# Side-chain replacements in a minibinder against a DUF2750 protein

The target is a DUF2750 domain-containing protein from Gammaproteobacteria, and the sequence used here may be one domain of it. Its binding site consists almost entirely of loops, where many acidic side chains lie among nonpolar and aromatic ones.

Target sequence: MTTAINPPAVLGEDEDANYQLFLEQVQHTGQVWGLHGEDGWALCPSVEFEETEVFPFWSDERYAAALCTDEWSTYKPKAISLQDFATEWLPGIHEDNAMVGPNWDTEMSGLELEPADMAAALSAD

The binder is a helical miniprotein of 89 residues that faces the site mainly with helices 1 and 4.

Starting design: SKIEAMRELREIFFKAPDKREAIIKTAKIGLELAEDEKLRFRLISAYETAEKNLDPTQINKYQTFLVRLAAKYVDVLKRVIEILREMMR

All structures and outcomes below are computed predictions, and none has been measured in the laboratory. Each trial makes one or two replacements in the running best, initially the starting design, and is compared with it.

## 1. Lys61 to Leu and Thr64 to Leu

Both replacements put leucine on binder helix 4. Lys61 rests against the target's Leu43 and Cys44, while Thr64 touches the target's Cys44 and Met108 and hydrogen-bonds to its Trp72.

Predicted affinity decreases sharply, and the variant cannot be placed reliably on the target. Leucine cannot make threonine's hydrogen bond and may crowd its position, but either replacement could be responsible.

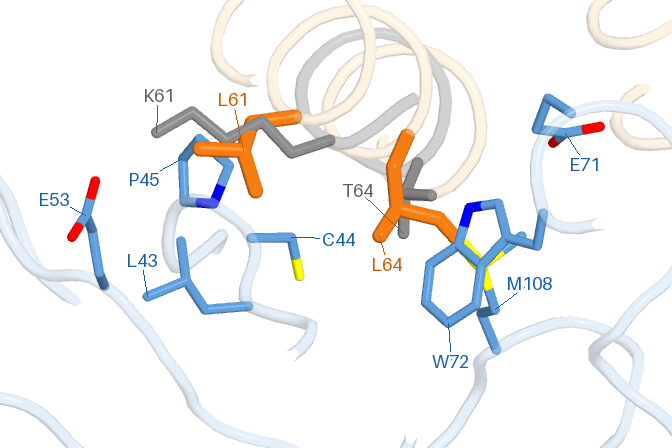
Binder Lys61 to Leu and Thr64 to Leu, with old side chains in gray, new ones in orange and target residues, including Leu43, Cys44, Trp72 and Met108, in blue. In every panel, a dashed line is a polar contact in that particular model; the description keeps to bonds found in a majority of the models.

## 2. Leu69 to Phe

Binder Leu69, on helix 4, only grazes the target's Val47. Phenylalanine puts a larger, rigid ring there.

The modelled interaction gets much weaker, with no dependable bound structure. A lightly touching residue does not necessarily have spare room, and the ring may disturb the interface or the binder's own packing.

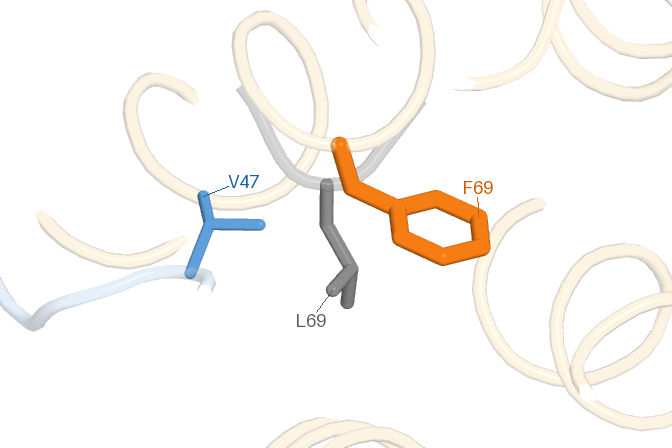
Binder Leu69 to Phe beside target Val47.

## 3. Phe65 to Met

Binder Phe65, on helix 4, lies across the target's Pro45, Ser46 and Val47. Methionine keeps the position nonpolar but removes the ring.

The predicted effect is negative, and the new contacts are uncertain. Aromatic rings stack well against proline, so a flexible chain probably covers this loop less effectively.

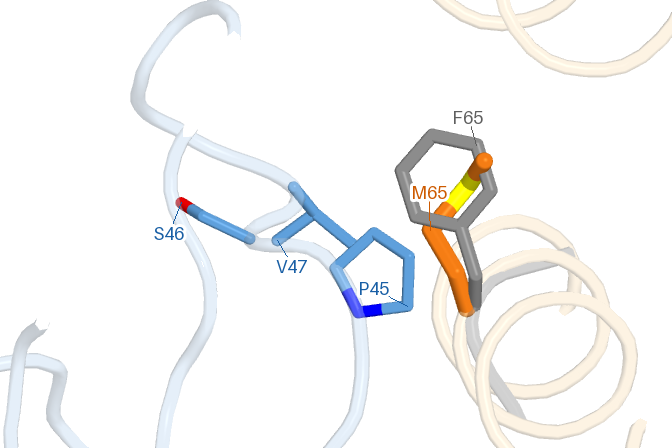
Binder Phe65 to Met with target Pro45, Ser46 and Val47.

## 4. Arg68 to Lys

Lysine replaces Arg68 on binder helix 4. The arginine lies against the target's Trp104 and Met108, hydrogen-bonds to the target backbone at Met108 and Gly110, and forms a salt bridge with its Glu112.

Predicted affinity is lower, and no clear binding arrangement emerges. Charge alone seems insufficient: arginine's flat guanidinium group can stack and reach several acceptors in a way that lysine's amine cannot readily copy.

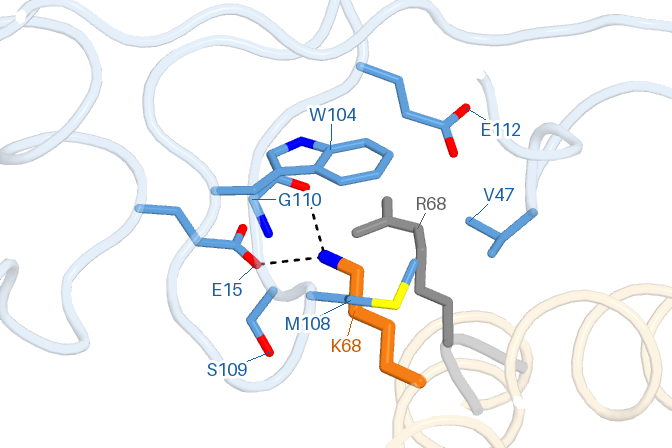
Binder Arg68 to Lys among target Trp104, Met108, Gly110 and Glu112.

## 5. Gln63 to Tyr

Gln63, on binder helix 4, makes only marginal contact with the target's Glu71. Here it becomes tyrosine.

The modelled interface deteriorates, leaving the binder's placement in doubt. So slight an original contact does not explain the loss.

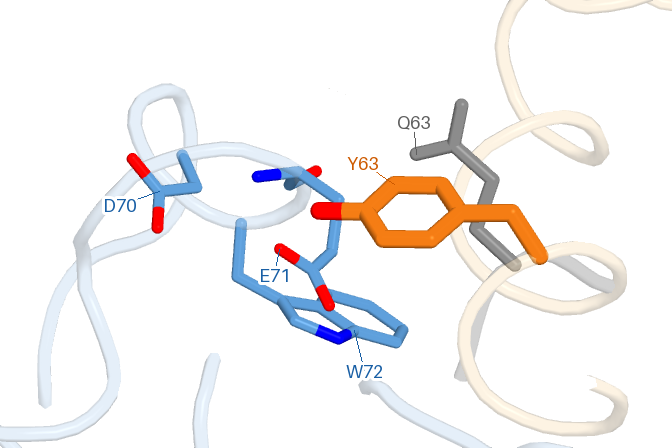
Binder Gln63 to Tyr, superimposed on the earlier design's pose, near target Asp70, Glu71 and Trp72.

## 6. Lys61 to Val and Phe65 to Thr

Short, branched side chains replace binder Lys61 and Phe65, which together cover the target loop from Leu43 to Val47.

The predicted effect is strongly negative, and no trustworthy contacts can be read. Both new residues reach less far and suit a helix less well, although their separate effects are unknown.

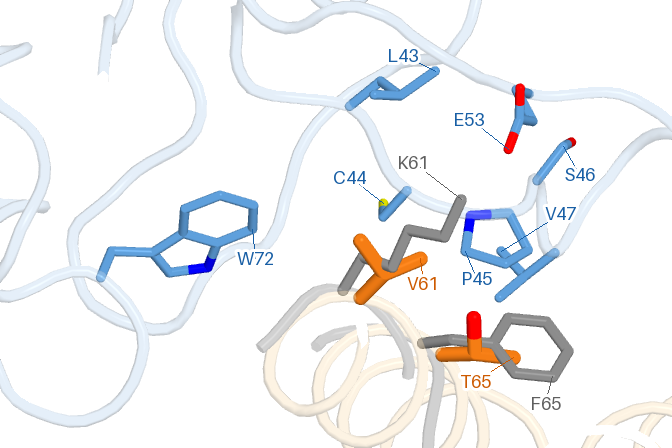
Binder Lys61 to Val and Phe65 to Thr, overlaid on the earlier design's pose, along target Leu43 to Val47.

## 7. Arg7 to Lys and Asn60 to Phe

Lysine replaces Arg7 on binder helix 1, which forms a salt bridge with the target's Glu107. Phenylalanine replaces Asn60 on helix 4, which touches the target's Glu71 and Trp72 and hydrogen-bonds to the Glu71 backbone.

Predicted affinity is essentially unchanged, and neither replacement is kept. Lys7 touches Glu107 without the salt bridge, while Phe60 loses the hydrogen bond and lies against the target's Trp72 and Tyr75. Added aromatic packing may offset the lost polar contacts, or neither change may matter much.

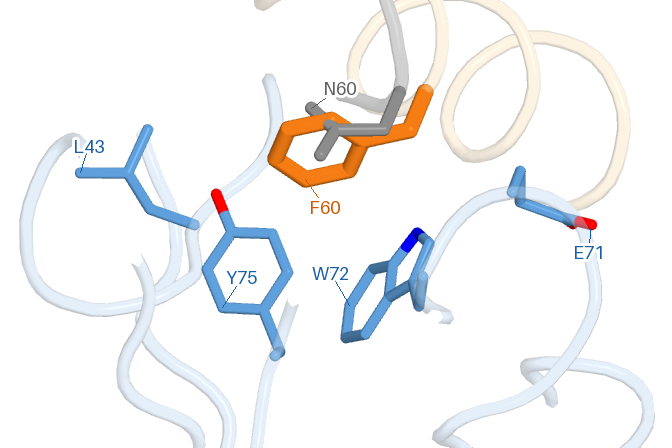
Binder Asn60 to Phe with target Leu43, Glu71, Trp72 and Tyr75.

## 8. Met6 to Lys

Met6, on binder helix 1, sits against the target's Glu107, Met108 and Ser109. Lysine offers similar length with a charged tip.

The predicted effect is about neutral, so methionine stays. Lys6 touches Glu107 and hydrogen-bonds to its backbone and to Ser109, but no longer meets Met108. The new polar bonds seem roughly to repay the lost packing.

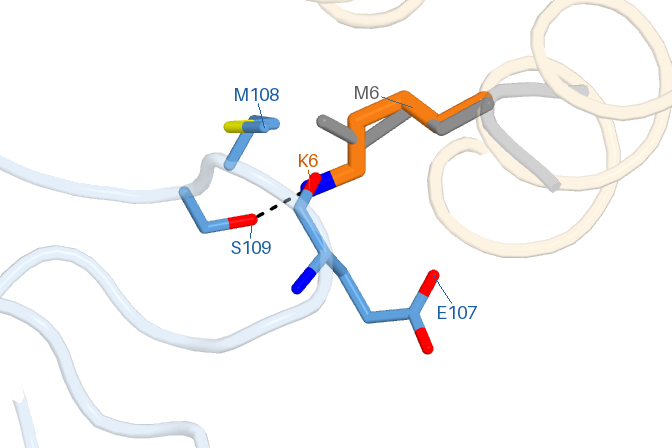
Binder Met6 to Lys beside target Glu107, Met108 and Ser109.

## 9. Phe65 to Val

Valine replaces the ring of binder Phe65, which covers the target's Pro45, Ser46 and Val47.

The modelled interface deteriorates severely, and the bound geometry is unresolved. Valine is nonpolar but probably too short to span this loop, which would fit the smaller loss with the longer methionine.

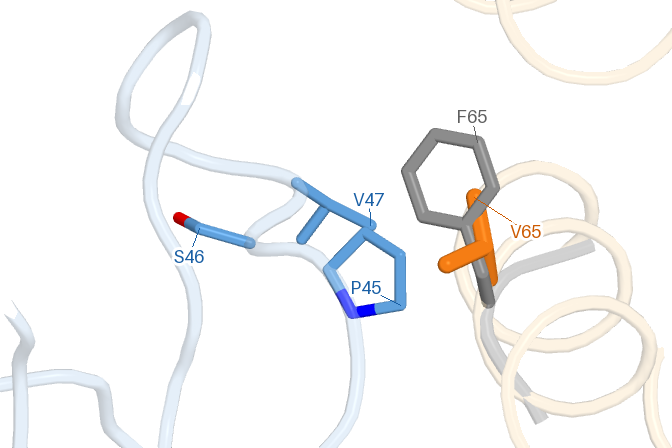
Binder Phe65 to Val, placed in the earlier design's pose, with target Pro45, Ser46 and Val47.

## 10. Arg42 to Met and Phe65 to Val

Methionine replaces Arg42 on binder helix 3, which skims the target loop from Ser46 to Glu50. Valine again replaces binder Phe65 over the target's Pro45 to Val47.

Predicted affinity is far lower, with no reliable complex to inspect. Valine alone already causes a large loss, so this shows only that Met42 does not rescue it.

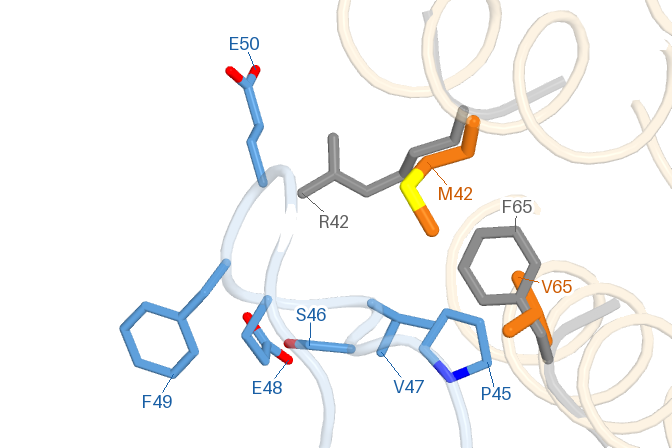
Binder Arg42 to Met and Phe65 to Val, superimposed on the earlier design's pose, along target Pro45 to Glu50.

## 11. Thr64 to Glu

Binder Thr64, which meets the target's Cys44 and Met108 and hydrogen-bonds to its Trp72, becomes glutamate.

The modelled interaction gets weaker, and the new side chain's partners are unclear. A longer, negative residue probably fits poorly among nonpolar neighbours on an acidic surface. Trial 1, which also enlarges this position, is consistent with limited space.

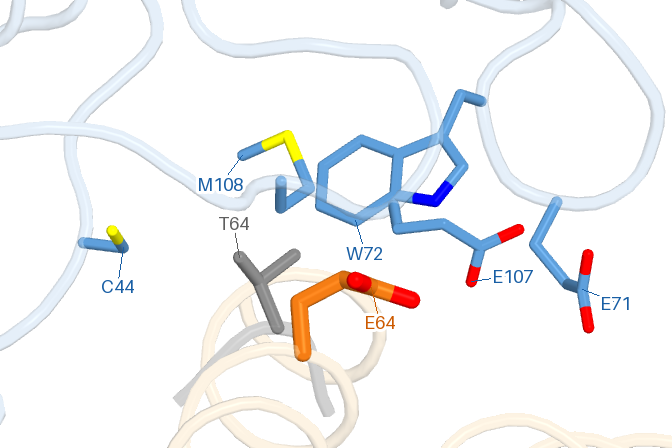
Binder Thr64 to Glu among target Cys44, Glu71, Trp72, Glu107 and Met108.

## 12. Lys72 to His

Histidine replaces Lys72 on binder helix 4, the salt-bridge partner of the target's Glu48.

Predicted affinity decreases, and the model gives no firm placement. Histidine is shorter and mostly uncharged at neutral pH, so it likely gives up the ion pair.

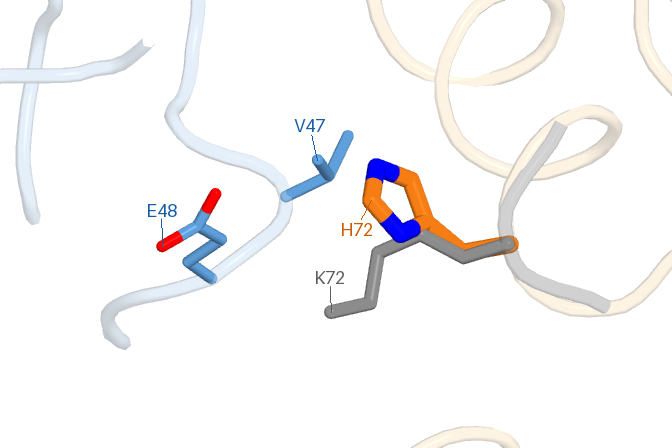
Binder Lys72 to His near target Val47 and Glu48.

## 13. Phe65 to Arg

Arginine puts a long, positive side chain where binder Phe65 meets the target's Pro45, Ser46 and Val47.

The modelled interaction gets far weaker, without a credible bound arrangement. Although the site is acidic overall, this patch appears to need a nonpolar face, and burying a charge against it would be costly.

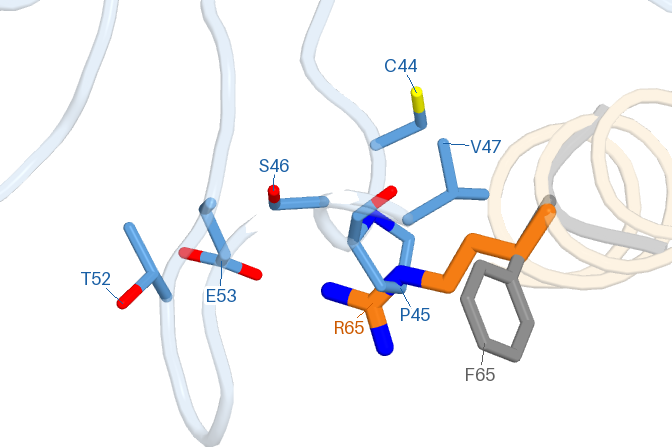
Binder Phe65 to Arg, overlaid on the earlier design's pose, with target Pro45, Ser46, Val47 and Glu53.

## 14. Phe41 to Gly and Val67 to Ala

Both replacements trim the binder. Phe41, on helix 3, leans on the target's Glu50, and Val67, on helix 4, just brushes the target's Glu107.

The predicted effect is heavily negative, and the resulting contacts cannot be assigned. Glycine removes a side chain and tends to destabilize helices, while alanine may loosen internal packing. Either could contribute.

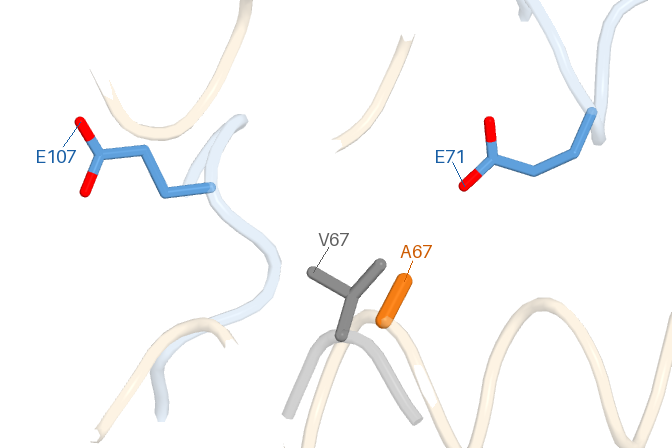
Binder Val67 to Ala near target Glu71 and Glu107.

## 15. Ile3 to Arg

Ile3, near the start of binder helix 1, scarcely reaches the target's Glu13 and Glu107. It becomes arginine.

Predicted affinity increases greatly, and this variant becomes the running best. Arg3 lies along both glutamates and forms salt bridges with the target's Glu13 and Asp105. The likely reason is that a long, positive side chain can pair with acidic groups to which isoleucine offers no partner.

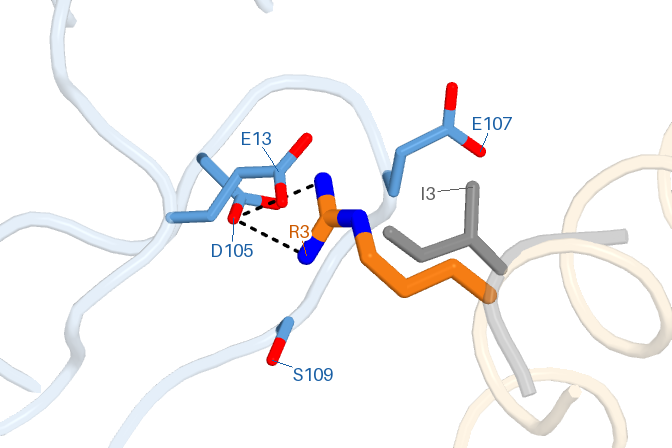
Binder Ile3 to Arg with target Glu13, Asp105, Glu107 and Ser109.

## 16. Phe41 to Arg and Asn60 to Ile

In the design carrying Arg3, arginine replaces binder Phe41, which rests on the target's Glu50. Isoleucine replaces binder Asn60, which touches the target's Glu71 and Trp72 and hydrogen-bonds to the Glu71 backbone.

The modelled interface improves, and both replacements are carried forward. Arg41 forms a salt bridge with Glu50, while Ile60 gives up the hydrogen bond and nestles against the target's Glu71, Trp72 and Tyr75. Charge pairing and nonpolar packing may both help, but neither is tested alone. Phe60 also reaches Tyr75 in trial 7, where the pair of replacements brings no net gain.

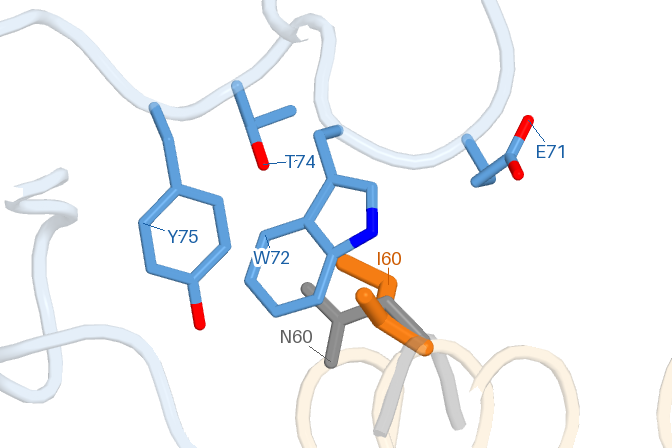
Binder Asn60 to Ile beside target Glu71, Trp72, Thr74 and Tyr75.

## 17. Lys61 to Gln

In the running best, binder Lys61 touches the target's Leu43, Cys44 and Pro45 and forms a salt bridge with its Glu53. Glutamine is shorter and neutral.

Predicted affinity is higher, and the replacement is kept. Gln61 still meets Leu43 and Cys44 but loses the Pro45 contact and the salt bridge, so the contacts do not explain the gain. Possibly a neutral amide is easier to bury partly than a charged amine.

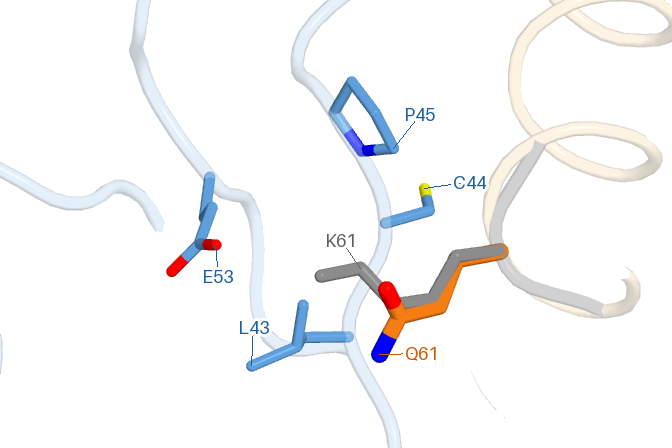
Binder Lys61 to Gln with target Leu43, Cys44, Pro45 and Glu53.

## The overall best design

The best design combines Ile3 to Arg, Phe41 to Arg, Asn60 to Ile and Lys61 to Gln. Its predicted affinity is far higher than that of the starting design, and its interface is modelled with confidence.

Final sequence: SKREAMRELREIFFKAPDKREAIIKTAKIGLELAEDEKLRRRLISAYETAEKNLDPTQIIQYQTFLVRLAAKYVDVLKRVIEILREMMR

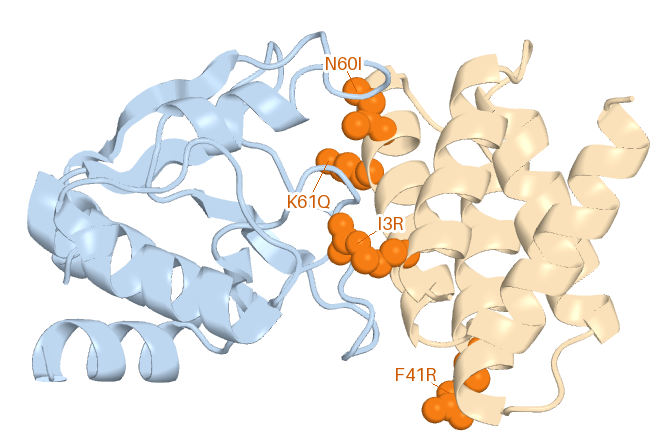
The whole final complex, with the target in pale blue, the binder in pale orange and side chains that differ from the start as orange spheres.

## What this target wants from a binder

The predictions favor a closely fitted centre on binder helix 4. Position 65 does best with phenylalanine over the target's Pro45 to Val47, position 64 with a small hydrogen-bonding threonine beside the target's Trp72, and position 68 with arginine reaching the target's backbone and Glu112. Nearby, the models prefer glutamine to lysine at position 61 and accept nonpolar isoleucine at position 60.

Around this centre, they favor long, positive side chains within reach of specific acids. Binder Arg3 pairs with target Glu13 and Asp105, binder Arg7 with target Glu107, binder Arg10 with target Asp70 and Glu71, and binder Lys72 with target Glu48. Binder Arg41 likewise meets target Glu50, though it is only tried together with Ile60.

The predictions argue against shrinking or charging binder position 65, placing an acid at 64, exchanging arginine for lysine at 68 or lysine for histidine at 72, and adding bulky rings at 63 or 69. Positive charge appears most useful where it meets a carboxylate and leaves the central nonpolar packing intact.